Client: A phenylalanine sits near one end of a helical patch on my target, a gammaproteobacterial protein with a light-independent protochlorophyllide reductase subunit B-like C-terminal domain. My binder is an antibody Fv.

Target: MSDDSALAEANEIDEEVKFAADAAPYIERIPGFVRGVALKAMIAKAKEKGVTLIDGAFMDENNPMK

Starting design: VH: QVQLQESGPGLVKPSETLSLTCTVSGGSVSDDTSYWGWIRQPPGKGLEWIGSIYSSGSTNYNPSLKSRVTISVDTSKNQFSLKMNSMTAADTAVYYCARNEIIEDPDTGRLVFRSFGYWGQGTLVTVSS VL: QSALTQPPSVSGAPGQRVAISCTGSSALIESELGVHWYQQLPRTAPKLLIYGNSNRDSGVPDRFSGSQSGTSASLVITGLQPEDEADYFCQSYDDNIDGAVFGTGTKVTVL

Here is the predicted structure of the unmutated complex.
């Protein structure tokens, strides 16, 4: 799965909240078998904060993969 | 409060299929930030992960058991289930259902994997000879 | 490698410190999902103590702590109490099987 594929799949999850291109490296680090659950949790957190675009900085601050 | 309760037969004949159900209350099996697992423990022995199911319907199974295990979800009953074929005496164990979740660390605000934070009380399954 | 090894038993007197090691491959111990610890009292379900290497679950006394360094994780119990006599399991996730791996278990005895 290429970098563009992982980001494209992530951007199919929610109608309103999207991931920016610089979030892609963070998405790829999430183990595949829990990636869906982790991205849905990131989207839920973005909605709580009124954020509609999850960029690399948001991922770096909130992402469970560190 | 999320609570989990296993149900099913306590006695299974050799070569037959085990069928167990976990009923979830205080939460939903469709929760997108949670996933659900089955774990077993032979008497006096350690814990063995059997498999997990996600809200998408995807499953992952312990490779040593994969050929005989099916985990499924029934959203209308708020339940998930385990079927294990070809039972033998070695499969005698307490069977647990459990919930994994991603939560927010209250101190840092970061998301964290909590792992198996909620467990059913367990149900003993004996395979008679 | 899908094994997490723990000592079969450790013991201590009330008030003392005990440590339980959990060792395995770097993939298991350095898992991005962390190492988790459970207490199992006799004839009860496991109870989560520590998640993500070092986070105490709600209601767990601060005398329980977890850490991870290199190819080892550790659970430490300070101020050992009689009610701490139980089995303890570590647990991690293995990307090669897309699933959970439990440690071999440690019986803690309070003398």
């Amino acid at each position: 799965m290429s970098d563009d594929s992982a980001l494209a799949e992530a951007n199919e999850i929610d109608e309103e909240v999207k991931f920016a291109a610089d979030a892609a490296p963070y998405i790829e680090r999430i183990p595949g078998f829990v990636r869906g659950v982790a991205l849905k949790a990131m989207i839920a957190k973005a909605k709580e904060k009124g954020v509609t675009l999850i960029d690399g900085a948001f991922m770096d601050e909130n992402n469970p993969m560190k | 409060q999320v609570q989990l309760q296993e149900s099913g037969p306590g006695l299974v004949k050799p070569s037959e299929t085990l069928s167990l159900t976990c009923t979830v209350s205080g939460g939903s099996v469709s929760d997108d930030t949670s996933y659900w697992g089955w774990i077993r423990q032979p008497p006096g022995k350690g814990l063995e992960w059997i498999g997990s199911i996600y809200s998408s319907g995807s499953t992952n199974y312990n490779p040593s058991l994969k050929s005989r295990v099916t985990i499924s979800v029934d959203t209308s009953k708020n339940q998930f289930s385990l079927k294990m074929n070809s039972m033998t005496a070695a499969d005698t164990a307490v069977y647990y259902c459990a919930r994994n979740e991603i939560i927010e660390d209250p101190d840092t605000g970061r998301l964290v994997f909590r792992s198996f934070g909620y467990w059913g009380q367990g149900t003993l399954v004996t395979v008679s000879s | 490698q899908s094994a997490l090894t723990q000592p079969p038993s450790v013991s201590g007197a009330p008030g003392q410190r005990v440590a339980i090691s959990c060792t395995g491959s770097s993939a298991l111990i350095e898992s991005e999902l962390g190492v988790h610890w459970y207490q199992q009292l006799p004839r009860t379900a496991p109870k989560l103590l520590i998640y993500g290497n070092s986070n105490r679950d709600s209601g767990v006394p601060d005398r329980f702590s977890g850490s991870q360094s290199g190819t080892s994780a550790s659970l430490v119990i300070t101020g050992l109490q009689p009610e701490d006599e139980a089995d303890y399991f570590c647990q991690s996730y293995d990307d090669n099987i897309d699933g959970a791996v439990f440690g071999t278990g440690t019986k803690v005895t309070v003398l």

Consultant: That is F33. Binder residues carry HC or LC for heavy or light chain, unlabelled residues are the target's, and numbering is sequential along each chain. All structures and binding changes here come from computation, not measurement.

Client: HC D32 forms a salt bridge with K40, HC S34 and S55 graze V37 and K40 respectively, and LC D98 touches F33. Is HC D32I+S34I+S55E with LC D98M worth it?

Consultant: Not for binding; no change is expected. HC E55 takes over the bridge, perhaps offsetting its loss, while the other contacts persist. The starting design stays.

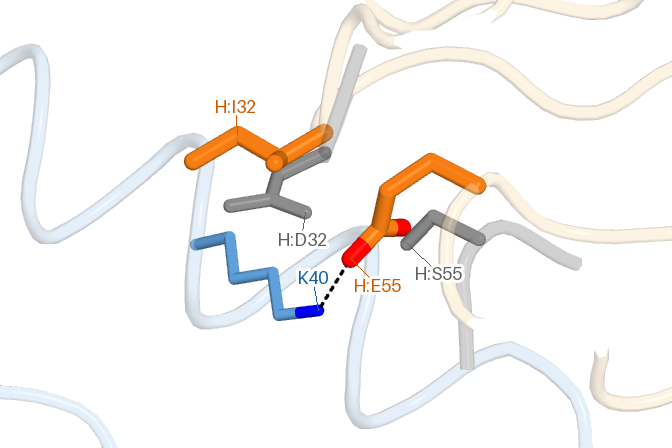
HC D32I+S55E beside K40, with old side chains gray, new ones orange and target residues blue. Here and below, any dashes link polar atoms that lie close in one sampled model; the discussion ignores those that don't recur across predictions.

Client: HC S34 grazes V37, and LC Y93 rests against F33. Does HC S34R with LC Y93W give better affinity?

Consultant: No, poorer predicted affinity. Both keep their contacts, while HC T33 gains K40 and HC R110 loses N62. The cause is unclear.

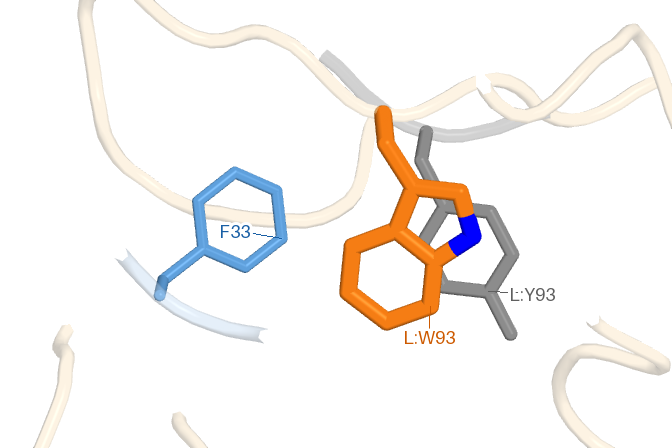
LC Y93W beside F33.

Client: HC Y35 touches V34 and V37, HC I102 covers V37, A38 and A41, and LC E32 meets M65. Verdict on HC S34G+Y35R+I102S with LC E32D?

Consultant: Strongly detrimental, as modelled. No reliable bound structure emerges, but polar side chains may suit that hydrophobic helix face poorly.

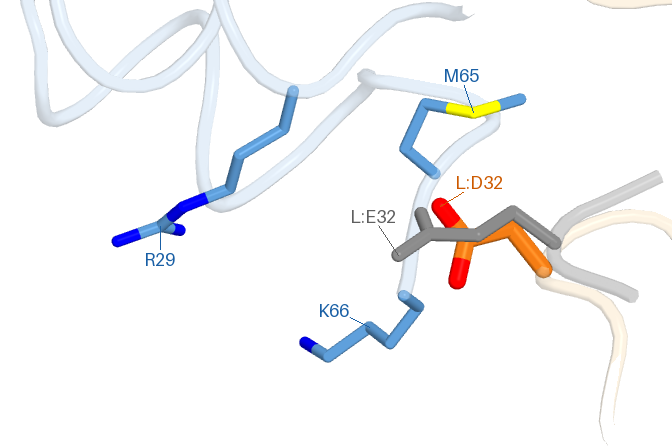
LC E32D laid onto the earlier design's pose, near R29, M65 and K66.

Client: HC R110 hydrogen-bonds to the backbone of D60, E61 and N63; HC L111 nestles among A41, M42, K45 and P64. Does HC D32E+R110K+L111Q with LC E32L stick better?

Consultant: No, predicted binding worsens. LC L32 adds R29, but HC K110 loses those bonds, HC Q111 loses M42 and K45, and the K40 bridge goes. Lysine probably cannot reproduce arginine's spread of hydrogen bonds.

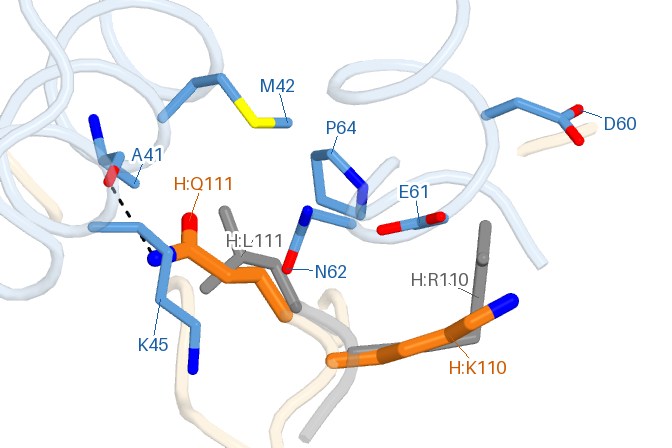
HC L111Q+R110K near A41, M42, K45, D60, E61, N62 and P64.

Client: HC Y35 lies against V34 and V37; HC E101 has no steady contact. How does HC Y35F+E101D compare?

Consultant: It is predicted to bind more tightly, becoming the best design so far and the base for further swaps. HC F35 keeps V34, and LC S31 gains a backbone hydrogen bond to K66. Shedding the hydroxyl may suit the nonpolar surface, though either swap could be responsible.

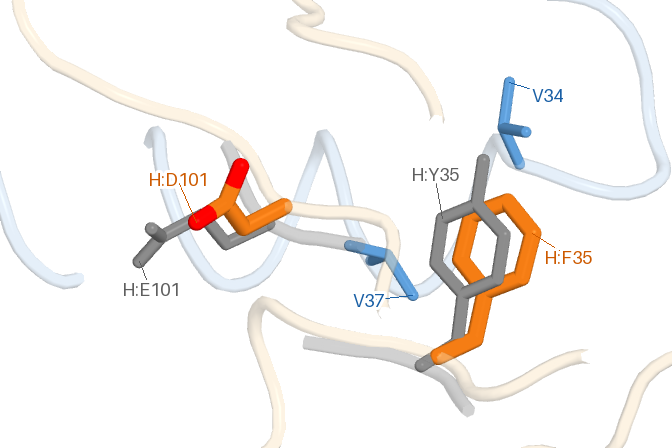
HC Y35F+E101D with V34 and V37.

Client: HC T33 touches A41, HC I102 now also reaches P64, LC E32 bridges to R29, and LC D95 meets P31. Is HC T33A+I102S with LC E32A+D95W an improvement?

Consultant: No, a large predicted step backward, with no dependable structure. Removing both hydrophobic packing and a charge pair could explain it.

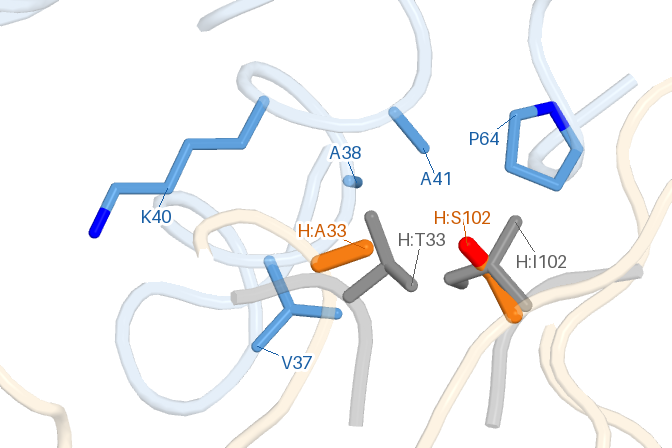
HC I102S+T33A near V37, A38, K40, A41 and P64.

Client: HC T33 touches A41, HC G109 and LC S31 make backbone hydrogen bonds to K45 and K66 respectively, and LC N53 skims K66. Is HC T33G+G109I with LC S31E+N53V worthwhile?

Consultant: Probably not; binding is predicted to fall sharply. The binder's placement is uncertain, though its loop may need glycine's backbone freedom at HC 109.

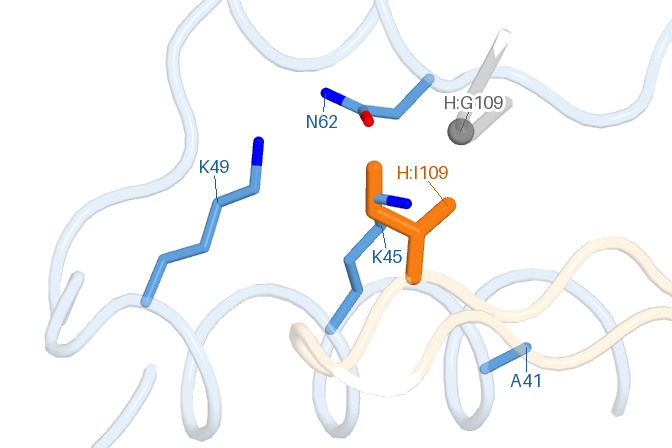
HC G109I laid onto the earlier design's pose, near A41, K45, K49 and N62.

Client: LC L33 covers P31, F33, V34 and M65, while HC D32, T33 and R110 hold K40, A41 and the backbone around E61. Does HC D32E+T33Y+R110F with LC L33F raise affinity?

Consultant: No, computed affinity is much poorer. LC F33 keeps those neighbours and HC Y33 adds A44, but the K40 bridge and the arginine's hydrogen bonds vanish. Those polar losses plausibly outweigh the extra packing.

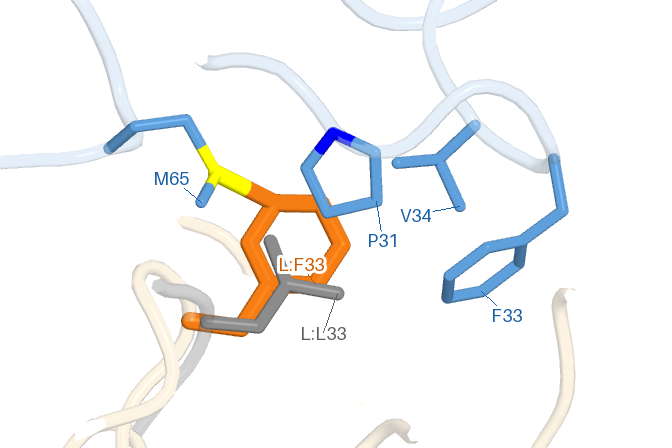
LC L33F among P31, F33, V34 and M65.

Client: HC I103 has no lasting contact, and LC L33 sits in that same cluster. Verdict on HC I103T with LC L33M?

Consultant: Beneficial, by prediction; this candidate becomes the best design so far. LC M33 keeps the same neighbours and HC F113 gains M65, although hydrogen bonds to D60 and N62 drop out. Flexible methionine may fit better, but its effect is not isolated.

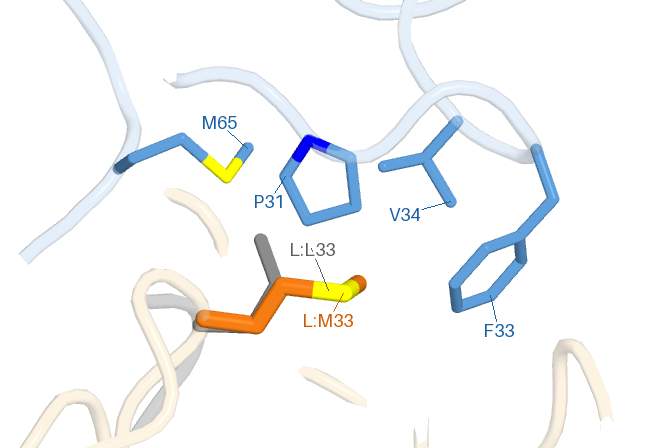
LC L33M among P31, F33, V34 and M65.

Client: HC Y54 leans on V37, and LC M33 fills the cluster. Does HC Y54D with LC M33L stick better?

Consultant: No, modelled binding worsens. HC D54 hardly reaches V37, and LC L33 loses F33. Reduced hydrophobic coverage is the likely cost.

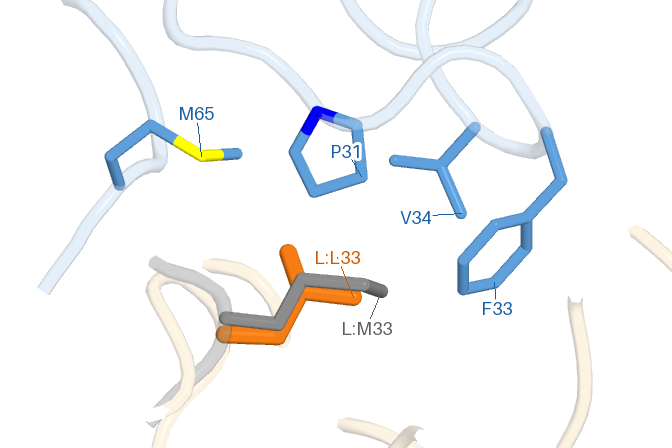
LC M33L among P31, F33, V34 and M65.

Client: HC T33 now touches K40 and A41, and LC Y93 meets F33. How does HC T33V with LC Y93R compare?

Consultant: It is expected to bind far more weakly. HC V33 loses K40, and LC R93 stays against F33, where its charge may be poorly accommodated.

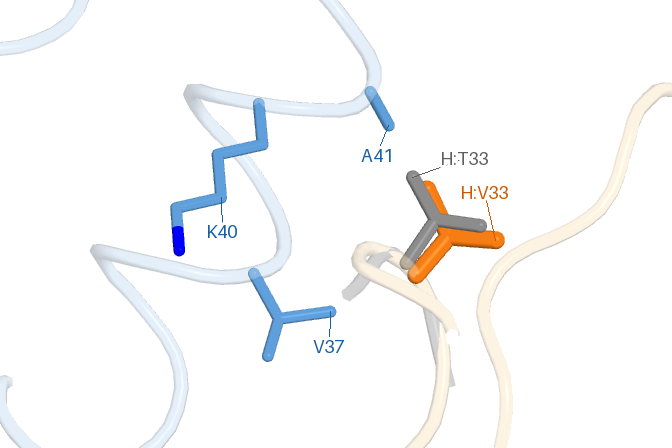
HC T33V near V37, K40 and A41.

Client: LC S31 now only brushes K66, as LC G99 does F33. Is LC S31N+G99S an improvement?

Consultant: No, a predicted step backward. Both remain marginal, and the mixed contact changes elsewhere offer no clear explanation.

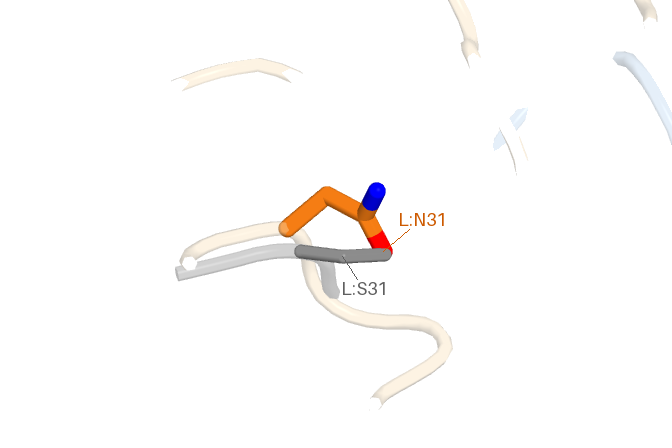
LC S31N, with no target residue close enough to draw.

Client: HC Y54 touches V37; HC I102 covers V37, A38, A41 and P64. Is HC Y54I+I102W worth it?

Consultant: Probably not; a steep fall in binding is predicted. Both keep their partners, but HC F113 loses M65 and LC E32 loses P31 and its K66 bond. Tryptophan's bulk may displace neighbouring loops.

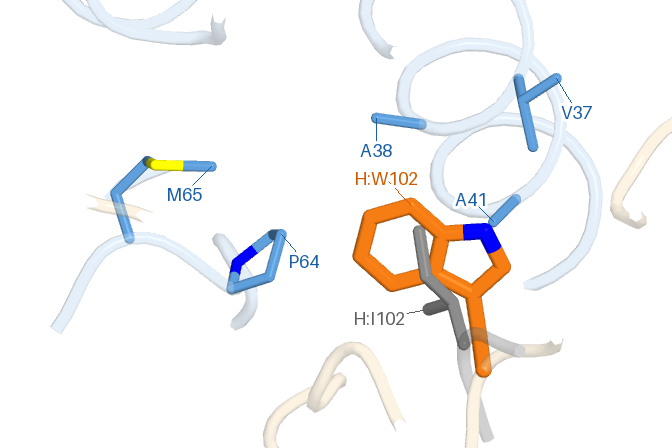
HC I102W near V37, A38, A41, P64 and M65.

Client: HC R110 bonds to the E61 and N63 backbone, LC Y93 touches F33, and LC G52 and G99 skim K66 and F33. Does HC R110N with LC G52L+Y93M+G99F improve affinity?

Consultant: No, predicted affinity is far poorer. Without a trustworthy structure, lost hydrogen bonds and crowding where the glycines were are only guesses.

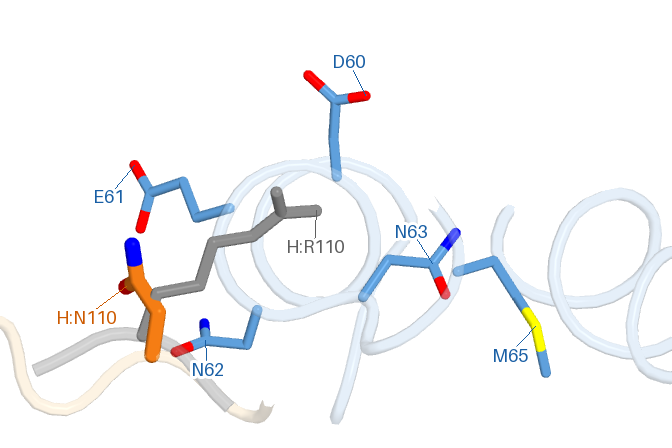
HC R110N near D60, E61, N62, N63 and M65.

Client: HC D32 now touches K40 without a bridge, and HC N60 grazes F33. Verdict on HC D32Y+N60R?

Consultant: Detrimental, as computed. HC Y32 adds A44, while HC R60 merely skims G32. Removing an acid beside K40 may hurt when no other replaces it.

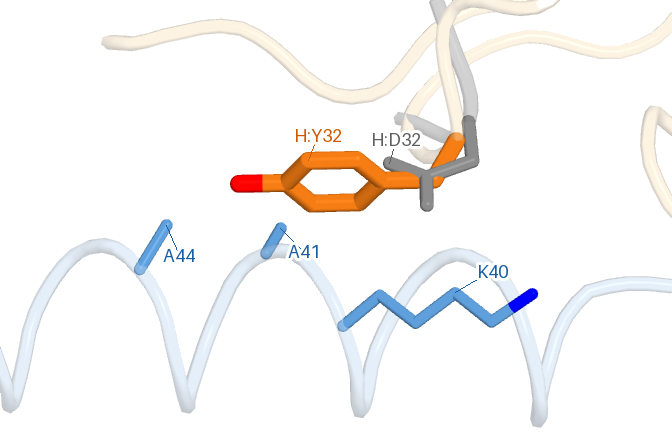
HC D32Y near K40, A41 and A44.

Client: HC D32 touches K40, HC I102 covers V37, A38, A41 and P64, LC E30 brushes K66, and LC A100 has no steady contact. Does HC D32E+I102V with LC E30I+A100S stick better?

Consultant: Yes, predicted binding improves, making this candidate the best design so far. HC E32 bridges to K40, HC V102 keeps V37 and A41, and neither LC swap makes steady contact. F33 trades LC M33 and Y93 for HC F35, S52 and Y54. The smaller valine may let the helix settle differently, though no swap earns sole credit.

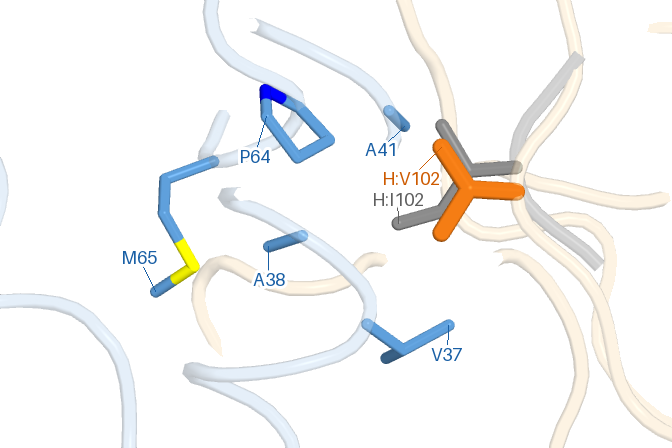
HC I102V near V37, A38, A41, P64 and M65.

Client: HC E32 pairs with K40, and HC E104 with K45, close to the like-charged E48. How does HC E32D+E104L compare?

Consultant: It is predicted to bind far more weakly. HC D32 keeps its bridge, whereas HC L104 only rests against K45. That lost charge pair is the likelier cause.

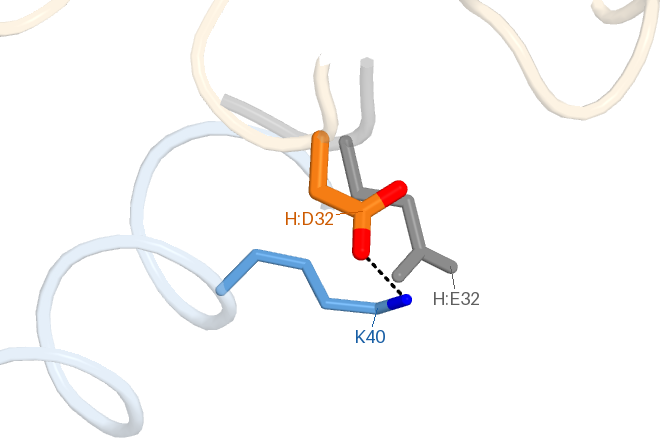
HC E32D beside K40.

Client: Which design is best overall?

Consultant: The one carrying HC D32E+Y35F+E101D+I102V+I103T and LC E30I+L33M+A100S, predicted to bind far better than the start, with a confidently modelled interface.

Final design: VH: QVQLQESGPGLVKPSETLSLTCTVSGGSVSDETSFWGWIRQPPGKGLEWIGSIYSSGSTNYNPSLKSRVTISVDTSKNQFSLKMNSMTAADTAVYYCARNDVTEDPDTGRLVFRSFGYWGQGTLVTVSS VL: QSALTQPPSVSGAPGQRVAISCTGSSALIISEMGVHWYQQLPRTAPKLLIYGNSNRDSGVPDRFSGSQSGTSASLVITGLQPEDEADYFCQSYDDNIDGSVFGTGTKVTVL

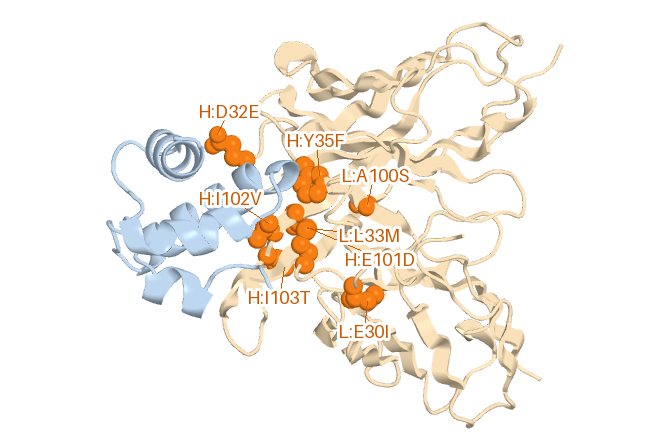
The final complex, target pale blue and binder pale orange, with side chains changed from the start as orange spheres.

Client: What does this target want from a binder?

Consultant: The predictions favor a hydrophobic centre: aromatics at HC 35 and 54 around F33 and V37, a compact aliphatic residue at HC 102, and HC L111, HC F113 and LC M33 covering V34, M42, P64 and M65. Around it, they favor acids at HC 32, HC 104 and LC 32 facing K40, K45 and R29, plus HC G109 and an arginine at HC 110 to grip the target's backbone.

They argue against charges in the centre, serine or tryptophan at HC 102, replacing HC R110 and losing the K45 bridge. Because swaps always came in groups, each preference remains an inference.